Side-chain replacements in a nanobody against a type III secretion chaperone

The target was a CesD/SycD/LcrH family type III secretion system chaperone from Pseudomonadota.

Target sequence: MSLNTEETMNLSDTFKQLRADLEALPSSKRLTFTDTEAIYSIAYNLVAQGHYEEGLRRFAILTLYRPTEAKYLAGLAVCNQMLGRYDFAIGNFAFAANIEPGKPEYLLNIAECEILKKDYVAARETLEAVIAFCKEKGGFDAIRERAEAMLAFVFKGVESAQC

Starting nanobody, numbered sequentially along the chain: QVQLQESGGGLVQAGGSLRLSCAASGNISSFFQMGWYRQAPGKEREFVAGIFIAGFINYADSVKGRFTISRDNAKNTVYLQMNSLKPEDTAVYYCAVRPLTALLRDSSPRYWGQGTQVTVSS

The two are predicted to dock like this:
Amino acid sequence: MSLNTEETMNLSDTFKQLRADLEALPSSKRLTFTDTEAIYSIAYNLVAQGHYEEGLRRFAILTLYRPTEAKYLAGLAVCNQMLGRYDFAIGNFAFAANIEPGKPEYLLNIAECEILKKDYVAARETLEAVIAFCKEKGGFDAIRERAEAMLAFVFKGVESAQC
Amino acid sequence: QVQLQESGGGLVQAGGSLRLSCAASGNISSFFQMGWYRQAPGKEREFVAGIFIAGFINYADSVKGRFTISRDNAKNTVYLQMNSLKPEDTAVYYCAVRPLTALLRDSSPRYWGQGTQVTVSS
């Protein structure tokens, strides 16, 4: 099954139309979990090859069909991030964080988007929240260390802008 | 457009407590981040405390252990409980939010309240 949309302008209306079209299909033609996982594998490989617009289209279909699957939202976020659409990426990661609230990596990815858009004030606030969570919960040493390294970069960025 | 109204500021002796409230128009469960900032005379506005989506919380080092941020989704209100107040806590306190719906439109505006004065006398 293929969704007949390549347009990302006015995403709310486009997604409503795509969702309505998918829900109108008979159950024998709807995508199963196995079908969406196969599409996910293709989309993942497209992203790994740097084909972010093609990956974006696949992840858009996946999130429309399975809107509560956090890894599909994360894939959509990565594509938006690599295409320079940082606020869309932040929104996608934020929805993924709501689905899986015990995973600090989504906020870490949000902070990376904030750094890329040079919003160092927001990035600092986000990174410090990640570090606080990791210190409180334990078992997230790698994520905490990455957040601390990113925070050090943010401080250097702020110091350079003051000159 | 989000509208924010702070209340609960005032004059208090050092060591005392205050509770600030920030009432928001709209559903605060749809905010990516809600936070408190403060600005002392002659200084730049600084971060005090924030609640992020999924319940992540951050405090400025200068207030850790003394201040507690919380929210009440039913009342669309964010609170800042300030204990063990010091004269250096004297500032205008601002509530600010980043709505999630603005991020879906590829923007990330931060909306600010009007501020409430907190004065801590020695």
């Amino acid at each position: 099954m293929s969704l007949n949309t390549e347009e990302t302008m006015n995403l709310s209306d486009t997604f409503k139309q795509l969702r309505a079209d998918l829900e109108a299909l008979p159950s024998s033609k709807r995508l199963t979990f196995t079908d969406t996982e196969a599409i996910y594998s293709i989309a993942y490989n497209l992203v790994a090859q740097g084909h972010y617009e093609e990956g974006l289209r696949r992840f858009a279909i996946l999130t429309l069909y399975r809107p509560t699957e956090a890894k599909y939202l994360a894939g959509l976020a990565v594509c938006n991030q690599m295409l320079g659409r940082y606020d869309f990426a932040i929104g996608n990661f934020a929805f993924a964080a709501n689905i899986e609230p015990g995973k600090p990596e989504y906020l870490l990815n949000i902070a990376e988007c904030e750094i890329l858009k040079k919003d160092y004030v927001a990035a600092r606030e986000t990174l410090e929240a990640v570090i606080a969570f990791c210190k409180e919960k334990g078992g997230f040493d790698a994520i905490r260390e990455r957040a601390e390294a990113m925070l050090a970069f943010v401080f250097k960025g702020v110091e350079s802008a003051q000159c | 457009q989000v509208q924010l109204q702070e209340s609960g500021g005032g004059l208090v002796q050092a060591g005392g407590s205050l509770r600030l409230s920030c009432a928001a128009s709209g559903n605060i469960s749809s905010f990516f981040q809600m936070g408190w900032y403060r600005q002392a005379p002659g200084k730049e506005r600084e971060f005090v405390a924030g609640i992020f989506i999924a319940g992540f919380i951050n405090y400025a080092d200068s207030v850790k252990g003394r201040f507690t941020i919380s929210r009440d989704n039913a009342k669309n209100t964010v609170y800042l409980q300030m204990n063990s107040l010091k004269p250096e806590d004297t500032a205008v306190y601002y509530c600010a939010v980043r709505p999630l719906t603005a991020l879906l439109r590829d923007s990330s505006p931060r909306y600010w309240g009007q501020g409430t004065q907190v004065t801590v006398s020695s």

None of these binders was made or assayed; all structures and binding effects were computed.

It was through F56P that the binder was first modified, and its predicted affinity held about steady. In CDR2, F56 had rested against target P104, L107 and F133, whereas proline found no lasting partner. The binder adopted a different pose, so the result did not show that the ring was dispensable in the original one. The starting sequence remained the working design.

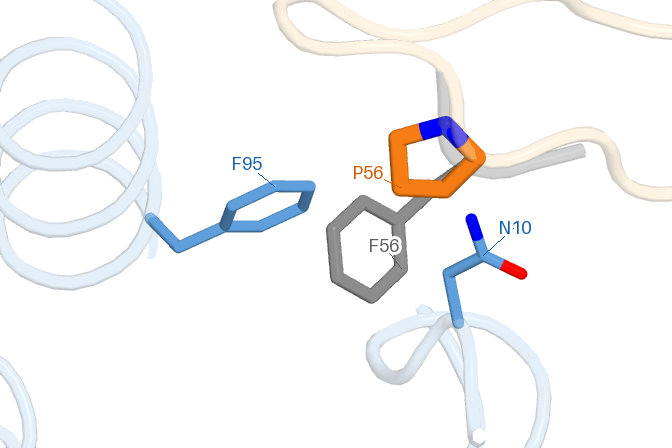
F56P near target N10 and F95, with the old binder laid onto the new pose, the old side chain gray, the new one orange and target residues blue. Each close-up shows one of several predicted models, with close polar atoms joined by dashes; the description keeps to bonds found in a majority of the models.

When L100S/R110H was introduced into the working design, predicted binding was greatly weakened. In CDR3, L100 had touched target F95, and R110 had formed a salt bridge with target E125. The variant could not be placed reliably and was dropped. Losing either the hydrophobic contact or the positive charge could have been responsible.

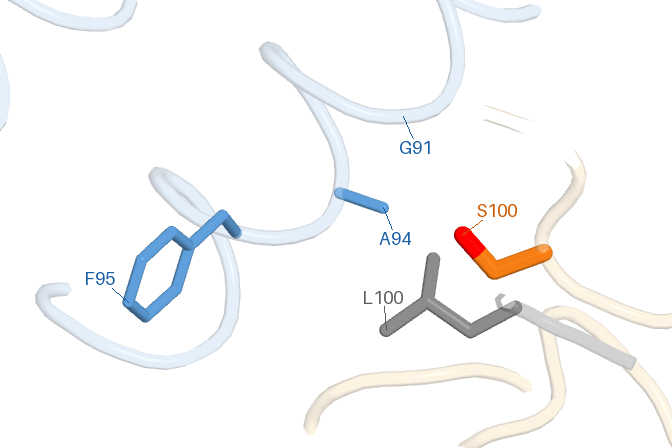
L100S beside target G91, A94 and F95.

With R98Y/D106H, also in CDR3, the binder's modelled hold on the target loosened sharply. R98 had paired with target E114, while D106 had hydrogen-bonded to the backbone of target D87 and F88, despite lying near the like charge of D87. No dependable pose emerged, and the cost could not be divided between the replacements.

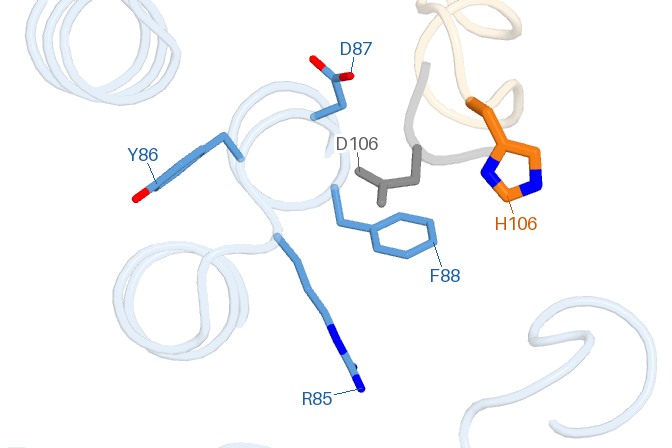
D106H laid onto the earlier pose, near target R85, Y86, D87 and F88.

Through L103I the binder was modified more conservatively, yet its predicted affinity fell. This CDR3 leucine had only grazed target F88, and isoleucine made no persistent contact. So small a change in contacts did not readily explain the loss, and leucine stayed.

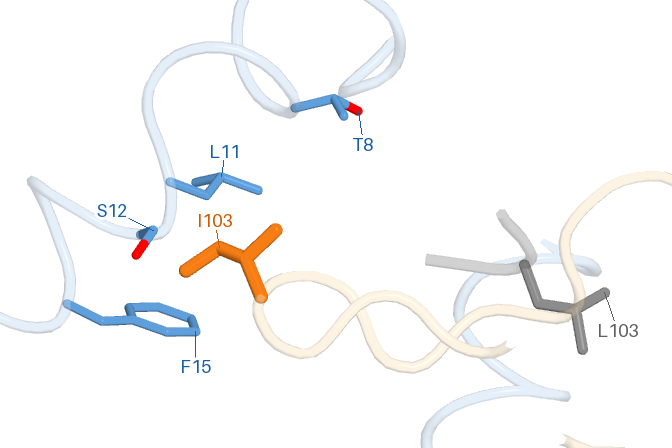
L103I near target T8, L11, S12 and F15, with the old binder laid onto the new pose.

When F52E/L104M was introduced, computed binding became far weaker, leaving no trustworthy pose. F52 in CDR2 had lain against target L107, E125, T126 and A129, whereas L104 in CDR3 had merely brushed target F88. Exchanging an aromatic ring for a negative charge beside E125 seemed the likelier cause, although neither replacement was tried alone.

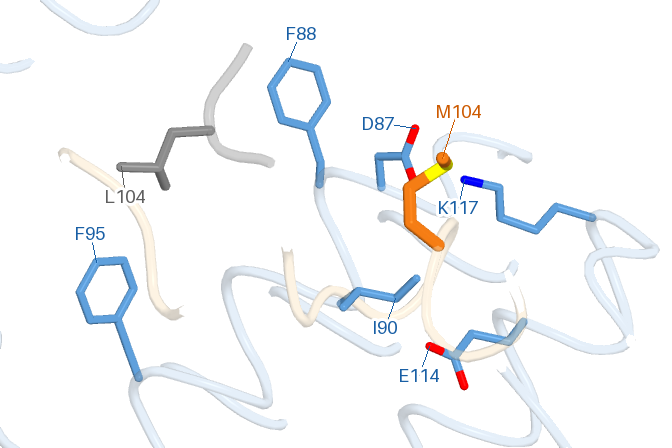
L104M laid onto the earlier pose, with target D87, F88, I90, F95, E114 and K117.

With F32L, the predicted hold on the target tightened. In CDR1, phenylalanine had contacted target A94 and I110; leucine settled against target I90 instead. The smaller, still hydrophobic side chain may have fitted this helical surface better. The close approach of binder D106 to the like charge of target D87 also disappeared. This became the working design.

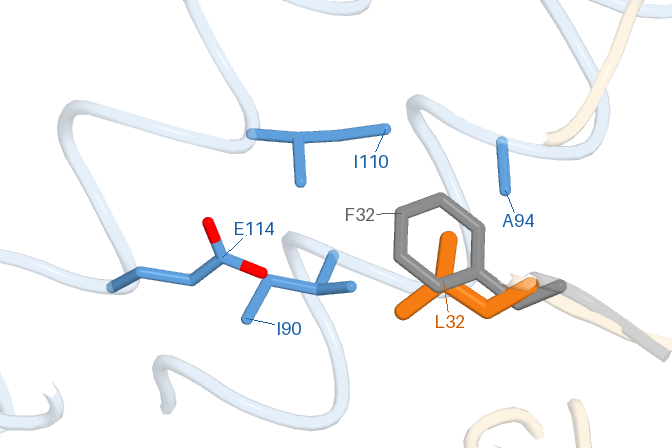
F32L among target I90, A94, I110 and E114.

It was through I53A/N58I that CDR2 was next altered, and predicted affinity fell steeply. I53 had packed against target A94 and N98, and N58 against target E128 and A129. Alanine may have left a gap, or isoleucine may have suited the acidic E128 poorly. Without a reliable pose, both explanations remained conjecture.

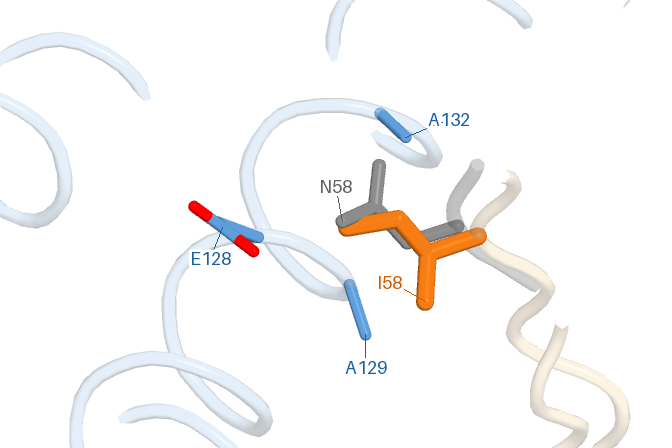
N58I beside target E128, A129 and A132.

When L104F was introduced, predicted binding was left essentially unchanged. Like leucine, the ring only skimmed target F88. Elsewhere, binder A102 gained contact with target L11, and binder D106 again approached target D87. Extra bulk at this peripheral site apparently offered little, and it was not kept.

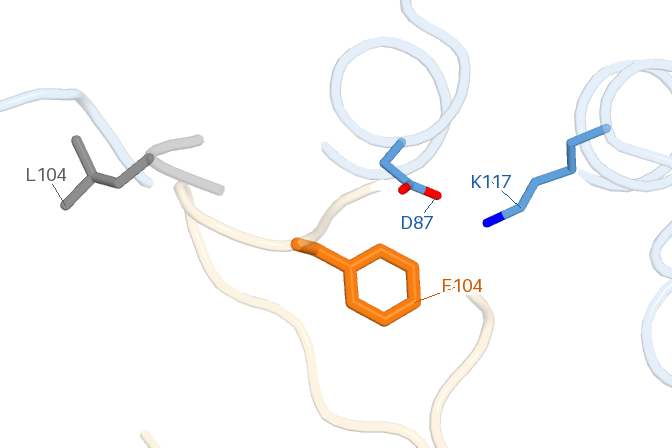
L104F near target D87 and K117, with the old binder laid onto the new pose.

With F52V/N58Y, the computed hold loosened greatly, and the binder's placement became uncertain. In the working design, F52 had covered target E125, T126 and A129, with N58 alongside at E128 and A129. Valine may have been too small to replace the ring, or tyrosine too large for its site.

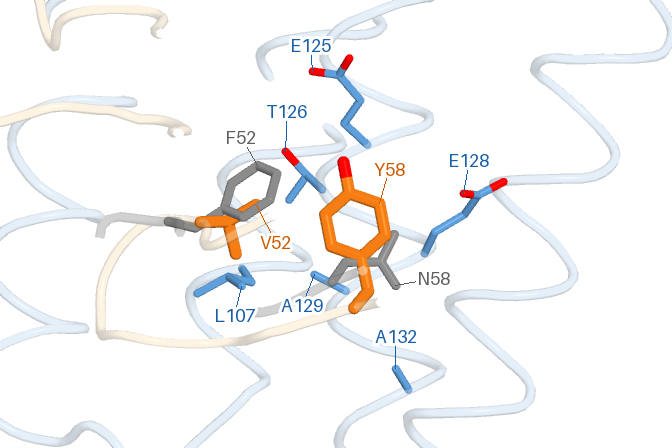
F52V and N58Y with target L107, E125, T126, E128, A129 and A132.

The binder was then modified through N58H alone, and its expected affinity held steady. Histidine preserved the packing against target E128 and A129 and added a hydrogen bond to E128, while binder L104 reached target L11. The new bond brought no clear benefit, perhaps because it competed with water. The working design kept N58.

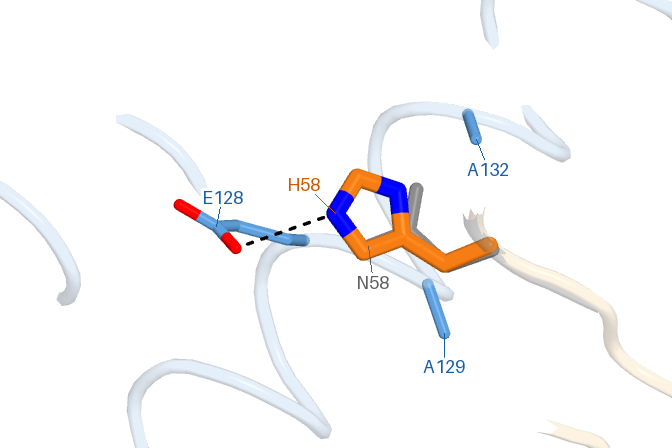
N58H beside target E128, A129 and A132.

When A54G was introduced into CDR2, predicted binding improved. Alanine had touched target A97 and P101, its backbone hydrogen-bonded to target N98. Glycine instead made a backbone-to-backbone hydrogen bond with G102 in a target loop. As the pose shifted, binder F56 gained target G102 and K103, and binder F52 regained target L107, although binder L32 left target I90. Glycine's flexibility probably let the loops fit together more closely. A54G was carried forward with F32L.

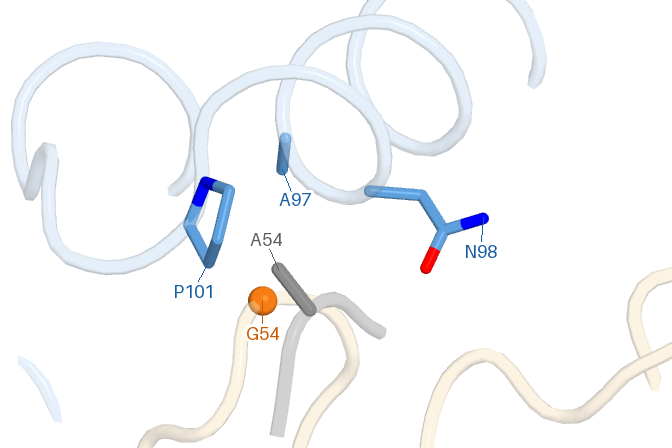
A54G near target A97, N98 and P101.

With P99V, the modelled hold loosened. Neither residue at this CDR3 position made sustained contact with the target, but the pose moved: binder R98 gained target A122, and binder L103 lost target F95. Proline may have helped indirectly by restraining the loop, and it was retained.

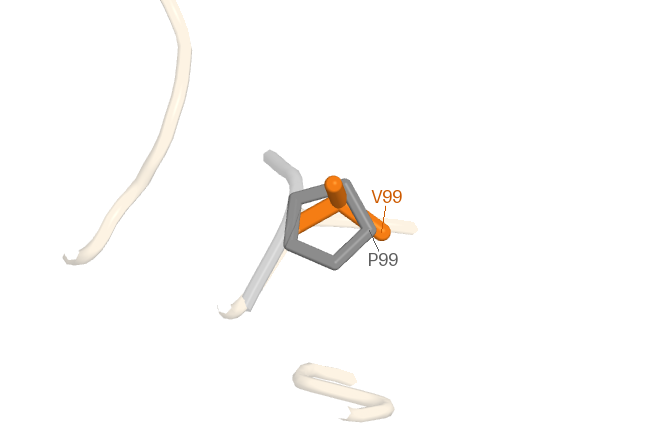
P99V, with no target residue close enough to be drawn.

It was through I53V/P109N that the binder was modified next, and its predicted affinity rose. The shorter valine kept target A94 and exchanged target N98 for A97, while position 109 in CDR3 had no stable partner before or after. In the shifted pose, binder L32 returned to target I90, and binder L104 met target I90 and G91. Binder Q33 lost its hydrogen bond to target E125, and binder F52 and N58 parted from target L107 and E128, respectively. Better packing around I90 may have outweighed these losses, but neither replacement could be credited alone. Both entered the working design.

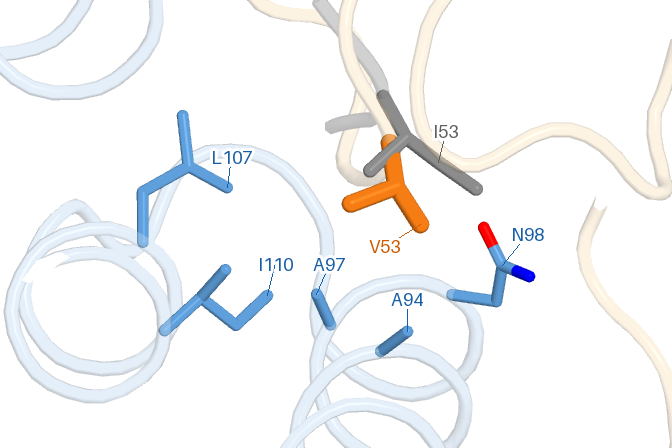
I53V among target A94, A97, N98, L107 and I110.

When A102W was introduced into CDR3, computed binding stayed much the same. Alanine had lightly touched target L11 and F95, and tryptophan made fuller contact with F95. The contacts did not explain why this brought no gain, and alanine was kept.

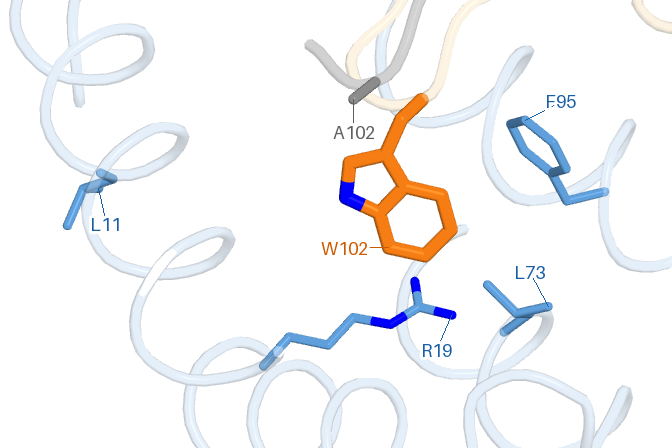
A102W with target L11, R19, L73 and F95.

With R110L, the predicted hold loosened drastically. Leucine could not reproduce the salt bridge to target E125 and found no other steady contact. The pose shifted, and binder R98 abandoned target E114 for E125, while binder V53 lost target A97 and binder L100 lost target F95. Even a restored hydrogen bond from binder Q33 to E125 did not compensate. This suggested that R110 anchored the pose, consistent with the earlier result for L100S/R110H.

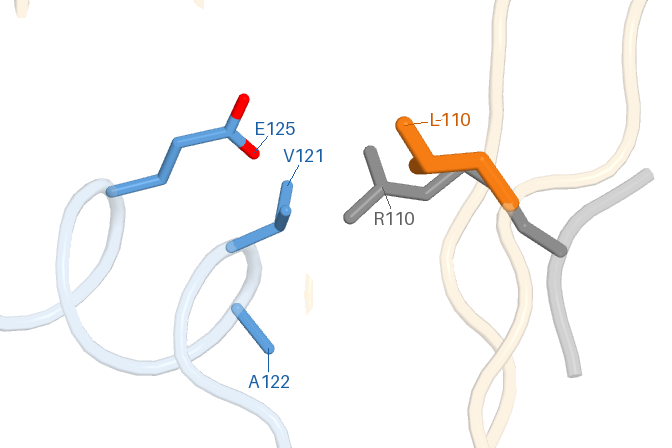
R110L beside target V121, A122 and E125.

The best design overall carried F32L/I53V/A54G/P109N. Its interface was modelled with confidence, and it was predicted to bind far better than the starting nanobody.

Final sequence: QVQLQESGGGLVQAGGSLRLSCAASGNISSFLQMGWYRQAPGKEREFVAGIFVGGFINYADSVKGRFTISRDNAKNTVYLQMNSLKPEDTAVYYCAVRPLTALLRDSSNRYWGQGTQVTVSS

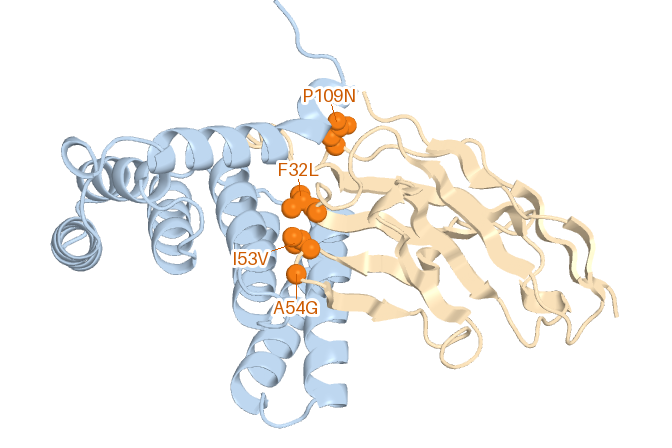
The whole final complex, with the target pale blue, the binder pale orange and the side chains that differ from the start as orange spheres.

The predictions favored a binder that met the target's acidic residues with arginines: R110 for target E125, which also accepted a hydrogen bond from framework Y37, and R98 for target E114. In CDR2, the best design kept aromatic F52 against target E125, T126 and A129, and F56 against the target's G102 to P104 loop, L107 and F133. Support was most direct for R110, since R98 and F52 were replaced only in pairs and F56 could be lost in another pose.

Along the target helix from I90 to A97, the predictions favored modest aliphatic side chains, supplied by binder L32, V53, L100 and L104. They preferred glycine at binder position 54, where the backbones met, and accepted polar asparagine or histidine at 58. Binder S107 and S108 added hydrogen bonds around target D87, K117 and D119. The changes to avoid were removing the charge at binder position 110, disturbing P99 or L103 despite their sparse contacts and, less certainly, giving up R98 or the ring of F52. Larger aromatic side chains at binder positions 102 and 104 brought no predicted advantage.